Shaping a minibinder to a strand surface of DUF3168

A tryptophan lay on the strands of the target, a DUF3168 protein from Gemmataceae, offering its broad ring to a binder. A phenylalanine sat nearby, with arginines and acidic residues around them.

The target sequence: MASIQEELRAALGADPALTTLVGDRIYPGEIPDDEDPTPWLYYAVPESVPFEALDSPTDVRSEVEFHSLADTYATAKAVIDAVLRVVEGYRGDVLRSAFWDGTSEETTEDGYHHVVRMTVWWVKS

The starting binder, 89 residues long: GPLPKALIGTATKQPDGSLRLLARDLYDPENSPVQELIVGSDDPDSYKLLAAEENDETNTVRLFFIDKDGDVYAVIVPAEDVDVDELMQ

Structure prediction before any mutation:
Amino acid sequence: MASIQEELRAALGADPALTTLVGDRIYPGEIPDDEDPTPWLYYAVPESVPFEALDSPTDVRSEVEFHSLADTYATAKAVIDAVLRVVEGYRGDVLRSAFWDGTSEETTEDGYHHVVRMTVWWVKS
Amino acid sequence: GPLPKALIGTATKQPDGSLRLLARDLYDPENSPVQELIVGSDDPDSYKLLAAEENDETNTVRLFFIDKDGDVYAVIVPAEDVDVDELMQ
């Protein structure tokens, strides 16, 4: 059974612009090692709320955070812009829609850290 | 044609308890026609309300609703247009 993490990983990994930037460094659910090359993309699902569980599939609303880290502002932004484009447009068997909630940008000792927060609706089978 | 997934507009409560939305594309409002959507009526092609989310910083409510094909949409409306406690069954 596919999860939203698996569907998201597949959708992100299929985008040529994103994979040109980060390669296979797309990490669902775990923060990459400090020594992993940049740029990279990490995402997590800190909250999920189920709706209706009668005789039909349950709709679930999840908060999803996408984190990019890169050596330049332009690269970190390009990664997050690609994530937004891929995820907002994606519809699969499990993931129904995604809505942009906001973006934050931070310069850290390790590089440029950009975060996109999204509300994702999906179906639990 | 396909309705934009993210919308902005106004809501009016109808006598039968449904919501009448007048809404347009959130990200391209100048080039988007205003669409009329009915949420919560008995019409088989009607949208069903899934959730409502208040934002006190912007004084708005975001309504999530689903069509008969399972597509989920969101609309941002002024908070004064809706009573969230009343809307949620």
């Amino acid at each position: 059974m596919a999860s939203i993490q698996e569907e998201l990983r597949a959708a992100l990994g299929a985008d040529p612009a994103l994979t040109t930037l980060v390669g296979d460094r797309i990490y669902p659910g775990e923060i990459p090692d400090d020594e992993d090359p940049t740029p990279w993309l990490y995402y997590a699902v800190p909250e999920s709320v189920p709706f209706e569980a009668l005789d039909s599939p349950t709709d679930v609303r999840s908060e999803v955070e996408f984190h990019s880290l890169a050596d330049t502002y332009a690269t970190a932004k390009a990664v997050i812009d690609a994530v937004l484009r891929v995820v907002e447009g994606y519809r699969g068997d499990v993931l129904r829609s995604a809505f942009w909630d906001g973006t934050s940008e931070e310069t850290t000792e390790d590089g440029y850290h950009h975060v996109v927060r999204m509300t994702v609706w999906w179906v639990k089978s | 044609g396909p309705l934009p997934k993210a919308l902005i507009g106004t809501a009016t409560k109808q006598p039968d308890g449904s919501l009448r939305l007048l809404a347009r594309d959130l990200y391209d409002p100048e080039n988007s026609p205003v669409q009329e959507l009915i949420v919560g009526s008995d019409d088989p092609d009607s949208y069903k309300l899934l959730a409502a989310e208040e934002n006190d910083e912007t004084n708005t409510v975001r309504l999530f609703f689903i069509d008969k094909d399972g597509d989920v949409y969101a609309v941002i409306v002024p908070a004064e247009d809706v009573d969230v406690d009343e809307l949620m069954q």

Every structure and binding effect here was a model prediction, and experiments might tell a different story.

At the start, the binder's L50, A51, F64, V72 and A74 covered the target's W121 and F99, while its R62 and D71 formed salt bridges with target D101 and R91. Mutations were always in the binder, and each mutant was compared with the reference, the best design up to that point.

The first mutant changed E to D at position 30, K to S at 68, E to D at 80 and D to Q at 81, all loop residues without steady target contact. It was predicted to bind about as tightly as the start, which remained the reference. The new side chains made no lasting contact either, although binder D69 gained a backbone hydrogen bond to target R91.

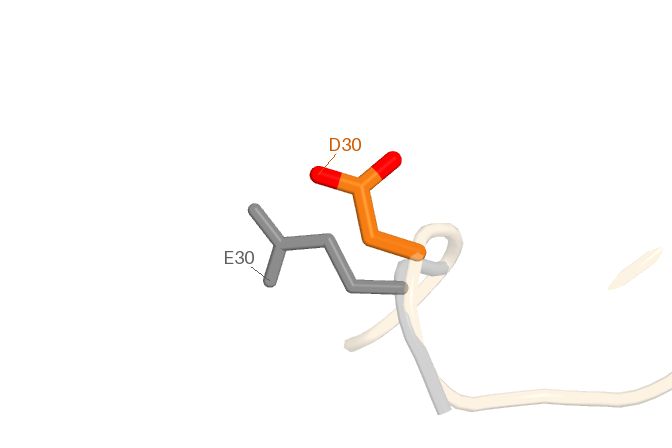
E to D at position 30, with the old side chain gray and the new one orange; target residues, blue in these close-ups, were too distant to be drawn. Dashes in these pictures mark polar contacts in a single prediction; the text counts only contacts that most of the models share.

Next came R to F at position 62 and A to G at 74. The arginine had paired with target D101 and hydrogen-bonded to T119, and the alanine had rested on F99. Predicted binding was far weaker, and no reliable pose emerged. Losing a salt bridge and a small hydrophobic contact together was a plausible cause.

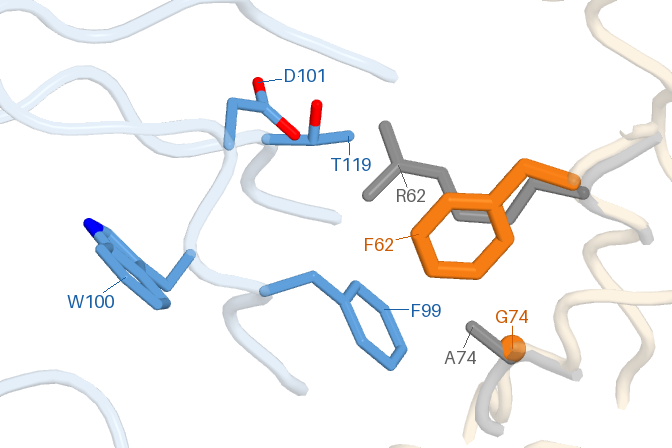
R to F at 62 and A to G at 74, with target F99, W100, D101 and T119.

Another mutant carried K to N at position 5 and L to M at 7. The lysine, in a loop, had only grazed target R96, S97 and F99, and the leucine had no steady contact. This design was predicted to bind more tightly and became the reference. N5 packed against target G89 and F99 and hydrogen-bonded to R91, S97 and the backbone of A98. Binder Y27 also engaged target E88, while R62 lost its bond to T119. Since M7 stayed off the target, the likelier contributor was the asparagine, whose short amide could both donate and accept hydrogen bonds.

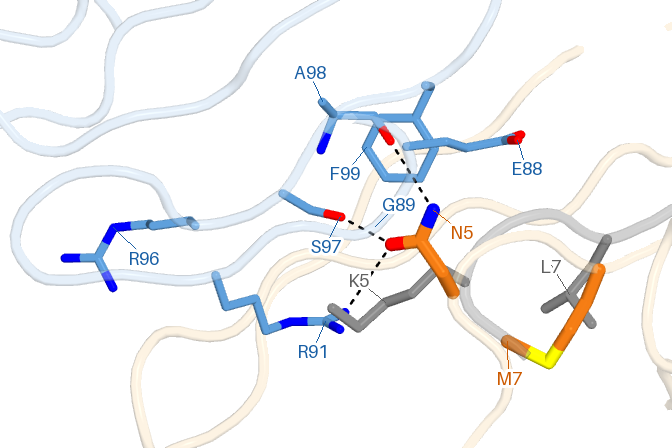
K to N at 5 and L to M at 7, with target E88, G89, R91, S97, A98 and F99.

R to Q at position 62 was then combined with F to L at 64 and A to L at 74. R62 had bridged to target D101, F64 had lain across F99, T119 and W121, and A74 had touched F99. The mutant was predicted to bind far more weakly and could not be placed with confidence. Glutamine lacked the charge, and the leucines may have fitted the aromatic surface poorly.

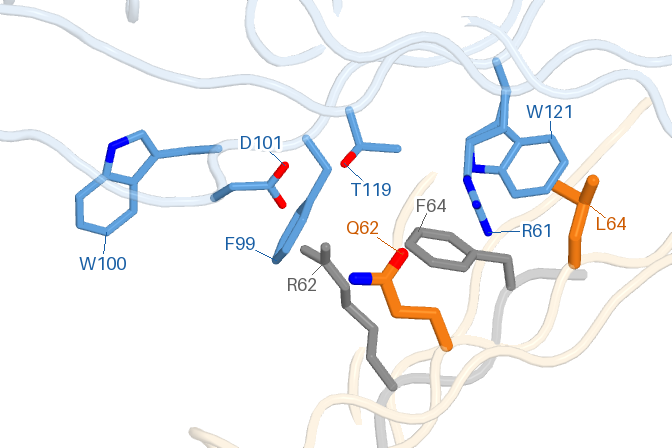
F to L at 64 and R to Q at 62, with target R61, F99, D101, T119 and W121.

The following mutant had N to R at position 5, A to E at 51 and F to Y at 64. N5 had held its hydrogen-bond network, A51 had touched target F51 and W121, and F64 had covered the central patch. Weaker binding was predicted. E51 gained a salt bridge to target R61 and Y64 kept the phenylalanine's contacts, but R5 retained only the S97 hydrogen bond and sat against target R91. That meeting of positive charges may have outweighed the new bridge.

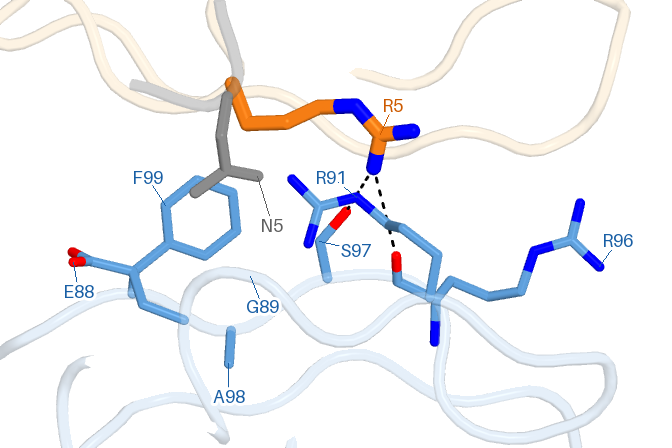
N to R at 5, with target G89, R91, S97, A98 and F99.

Then came K to S at position 48, E to L at 53, F to I at 64 and D to E at 71. K48 had brushed target A53, E53 and D71 had paired with target R61 and R91, and F64 had packed at the center. The design was predicted to bind much more weakly, with no dependable pose. Removing both an acid and the central ring could have accounted for this.

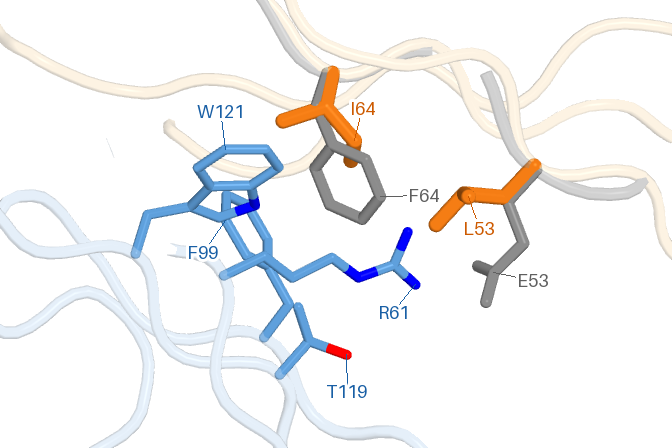
F to I at 64 and E to L at 53, laid onto the earlier pose, with target R61, F99, T119 and W121.

One mutant joined N to M at position 5, Y to F at 27, L to M at 50 and I to L at 66. N5 had bonded around target S97, Y27 had bonded to E88, L50 had packed on W121, and I66 had skimmed D59. Its predicted binding was far weaker. M50 reached additional target residues, F51 and D59, and L66 still skimmed D59. But M5 only packed on R91 and S97, and F27, lacking a hydroxyl, scarcely met E88. Extra packing apparently did not replace the hydrogen bonds.

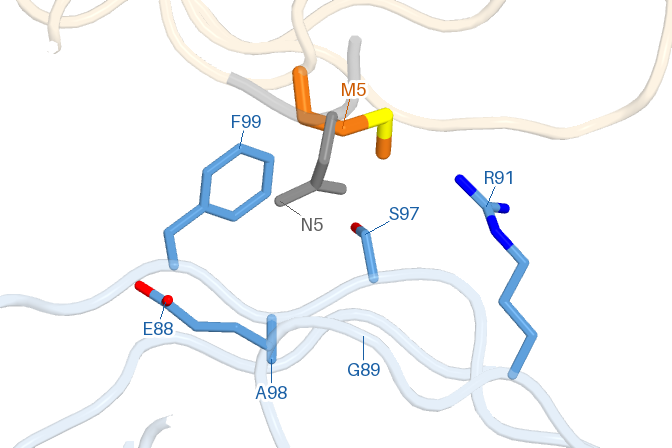
N to M at 5, with target G89, R91, S97, A98 and F99.

The next set was Y to E at position 27, L to V at 50, F to L at 64 and I to V at 66, whose original residues had met target E88, W121, the central patch and, faintly, D59. This mutant was predicted to bind far more weakly, and in a different pose. E27 had no steady contact, V50 moved to target S97, F99 and W121, L64 lay on D59 and W121, and V66 reached W121. Shrinking these hydrophobic side chains perhaps let the surfaces slide.

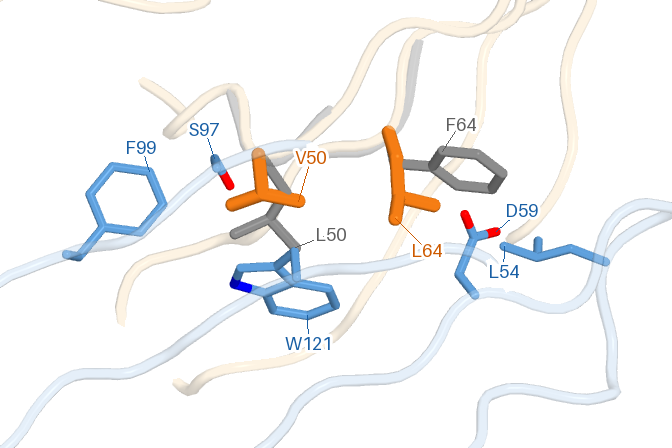
F to L at 64 and L to V at 50, the old binder laid onto the new pose, with target D59, S97, F99 and W121.

N to S at position 5 was tried with F to Y at 64, G to E at 70 and D to Y at 71. Besides the contacts of N5 and F64, these positions had supplied a backbone hydrogen bond to target R96 from G70 and the R91 salt bridge from D71. Much weaker binding was predicted. Y64 again preserved the packing, but S5 bonded only to R91, E70 lost the backbone bond, and Y71 leaned on R91 with no charge to offer. The damage probably lay along this polar edge.

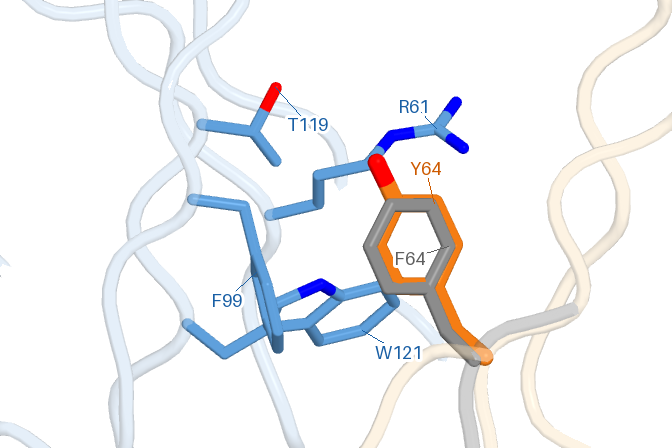
F to Y at 64, with target R61, F99, T119 and W121.

A double mutant changed E to R at position 53 and A to I at 74, where the glutamate had paired with target R61 and the alanine had touched F99. It was predicted to bind far more weakly, and its placement was uncertain. Arginine would have turned attraction into repulsion, and isoleucine may have been too bulky.

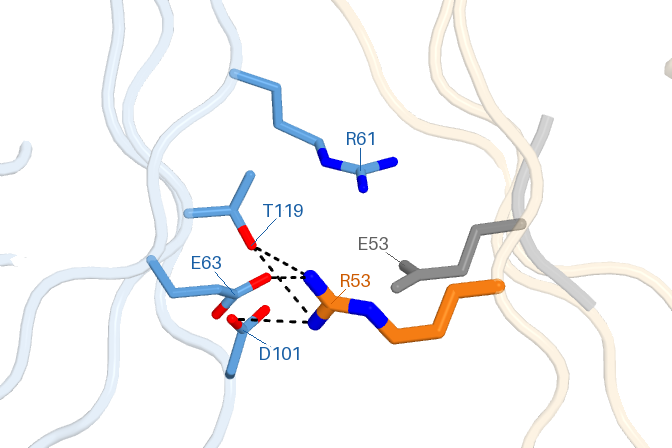
E to R at 53, with target R61, E63, D101 and T119.

A to T at position 51 came with F to D at 64 and D to E at 71. A51 and F64 had both packed on target W121, and D71 had paired with R91. Predicted binding fell steeply, leaving no trustworthy pose. The chief suspect was the aspartate at 64, a charge that would be costly to bury against aromatic rings.

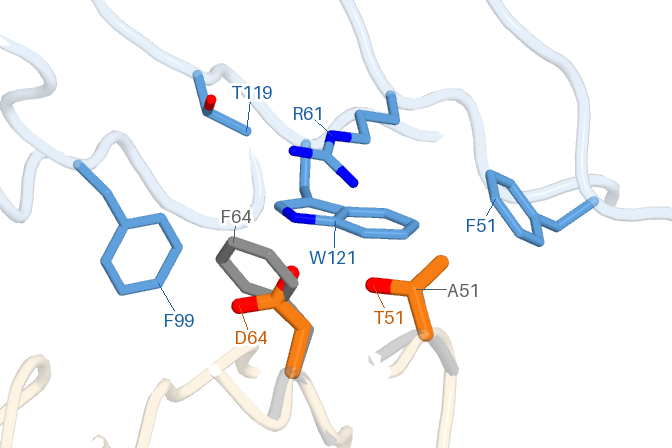
F to D at 64 and A to T at 51, laid onto the earlier pose, with target F51, F99, T119 and W121.

Another pair was N to L at position 5 and V to A at 72. Alongside the N5 network, V72 had packed on target R96, F99 and W121 and made a backbone bond to R91. This design was predicted to bind far more weakly and lacked a convincing pose. Leucine matched asparagine roughly in size but had no side-chain hydrogen bonds to give, and alanine likely left a gap over the rings.

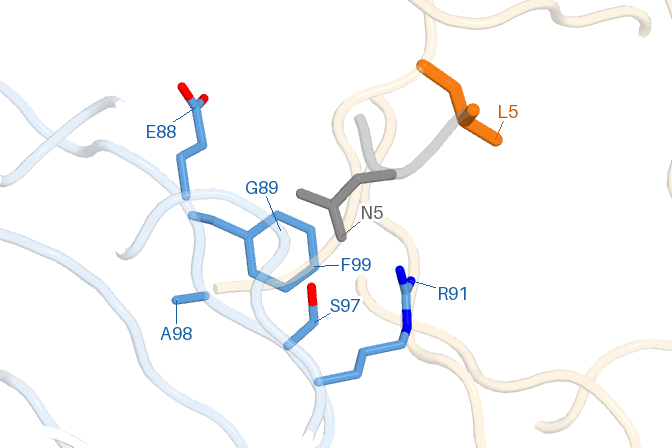
N to L at 5, laid onto the earlier pose, with target G89, R91, S97, A98 and F99.

N to V at position 5 followed, with A to F at 51 and Y to T at 73. N5 and Y73 had both contacted target R91, and A51 had sat against target F51 and W121. The prediction was for much weaker binding, with no settled pose. Valine could not reproduce the amide's bonds, and a phenylalanine may have crowded the alanine's space.

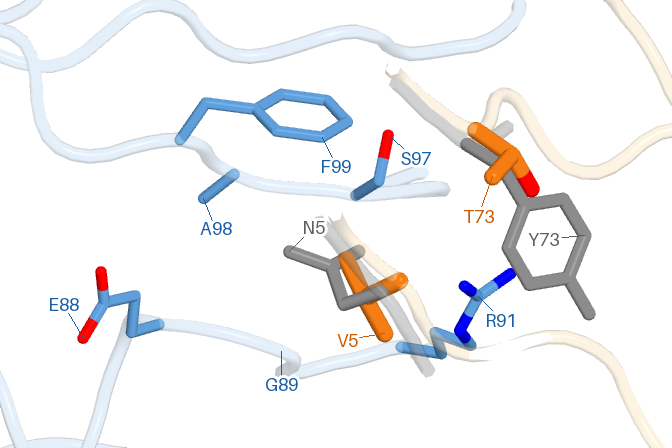
N to V at 5 and Y to T at 73, with target G89, R91, S97, A98 and F99.

The next mutant had D to P at position 25, S to G at 41 and E to D at 53. Only E53 had steadily touched the target, through its bridge to R61. It was predicted to bind more tightly and took over as the reference. D53 kept the bridge, P25 and G41 stayed off the target, and binder R62 regained its bond to T119, while N5 lost its packing on G89 and Y73 on R91. These contacts did not clearly explain the gain.

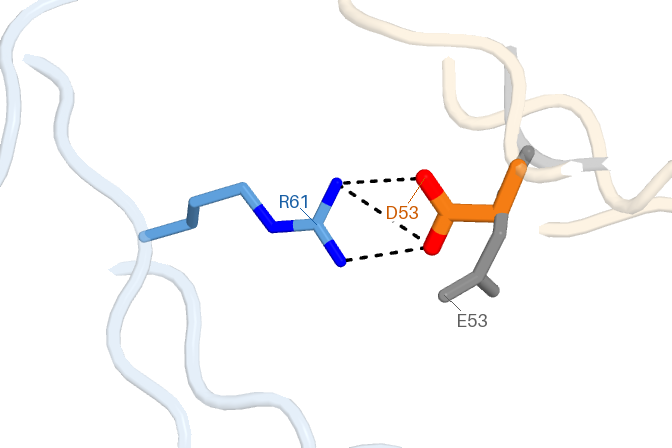
E to D at 53, with target R61.

Onto that design went A to V at position 6, D to N at 45, I to E at 66 and D to E at 85. A6 had grazed target F99 and I66 had grazed D59, while the others had no steady contact. Tighter binding was predicted, and this mutant became the reference. V6 lightly touched target E88 and F99, N45 and E85 remained out of contact, and binder N5 and Y73 recovered their packing. Yet E66 sat near the like charge of target D59, and binder G70 and V72 each lost a backbone bond, so the reason remained unclear.

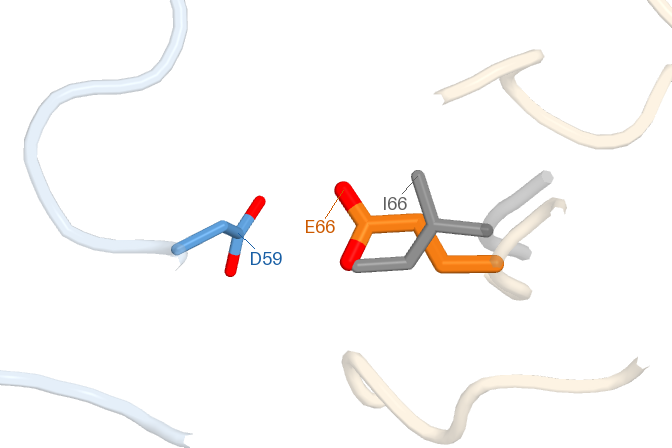
I to E at 66, with target D59.

A further mutant combined N to F at position 5, D to E at 53, E to D at 66 and V to I at 72. N5 had kept its network, D53 had paired with target R61, E66 had neighbored D59, and V72 had packed on F99 and W121 with backbone bonds to R91 and R96. It was predicted to bind far more weakly. E53 held the bridge and I72 still packed, but its backbone bonds vanished, and neither F5 nor D66 had steady contact. The lost hydrogen bonds at 5 and 72 seemed the likeliest cause.

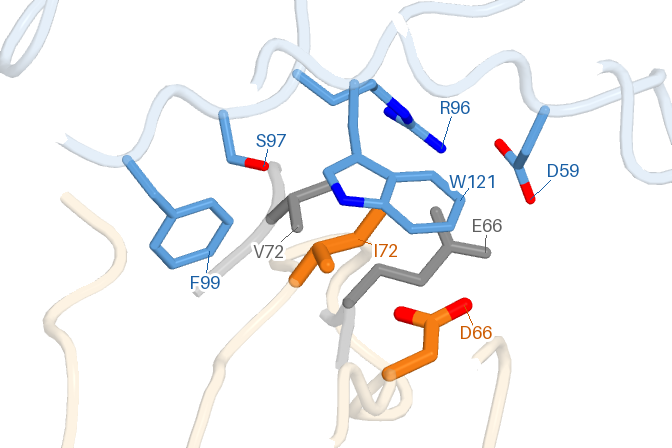
V to I at 72 and E to D at 66, with target D59, R96, S97, F99 and W121.

The best design overall therefore carried N5, V6, M7, P25, G41, N45, D53, E66 and E85. It had a confidently modelled interface and was predicted to bind far more tightly than the start.

Its sequence: GPLPNVMIGTATKQPDGSLRLLARPLYDPENSPVQELIVGGDDPNSYKLLAADENDETNTVRLFFEDKDGDVYAVIVPAEDVDVEELMQ

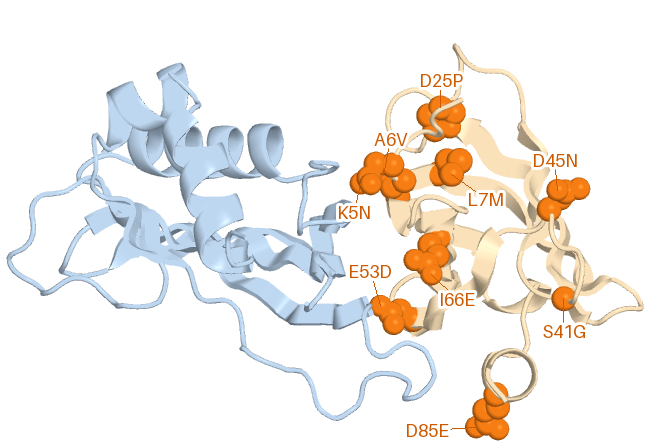
The whole final complex, target pale blue and binder pale orange, with side chains that differ from the start as orange spheres.

Because mutations always came in groups, the preferences at single positions were inferences. The predictions favored a hydrophobic center over target F99 and W121, with phenylalanine at binder position 64, leucine at 50, valine at 72 and small alanines at 51 and 74. Around it they favored asparagine at 5 for target R91, S97 and A98, tyrosine at 27 for E88, and matched charges: an acid at 53 for R61, arginine at 62 for D101, and aspartate at 71 for R91, with binder Y73 packed alongside.

They disfavored designs that replaced N5 or F64, resized the small core residues, or removed or reversed those charges. A like charge at the rim, as at position 66, was tolerated, but added contacts elsewhere did not make up for losing the hydrogen bonds along the target's polar edge.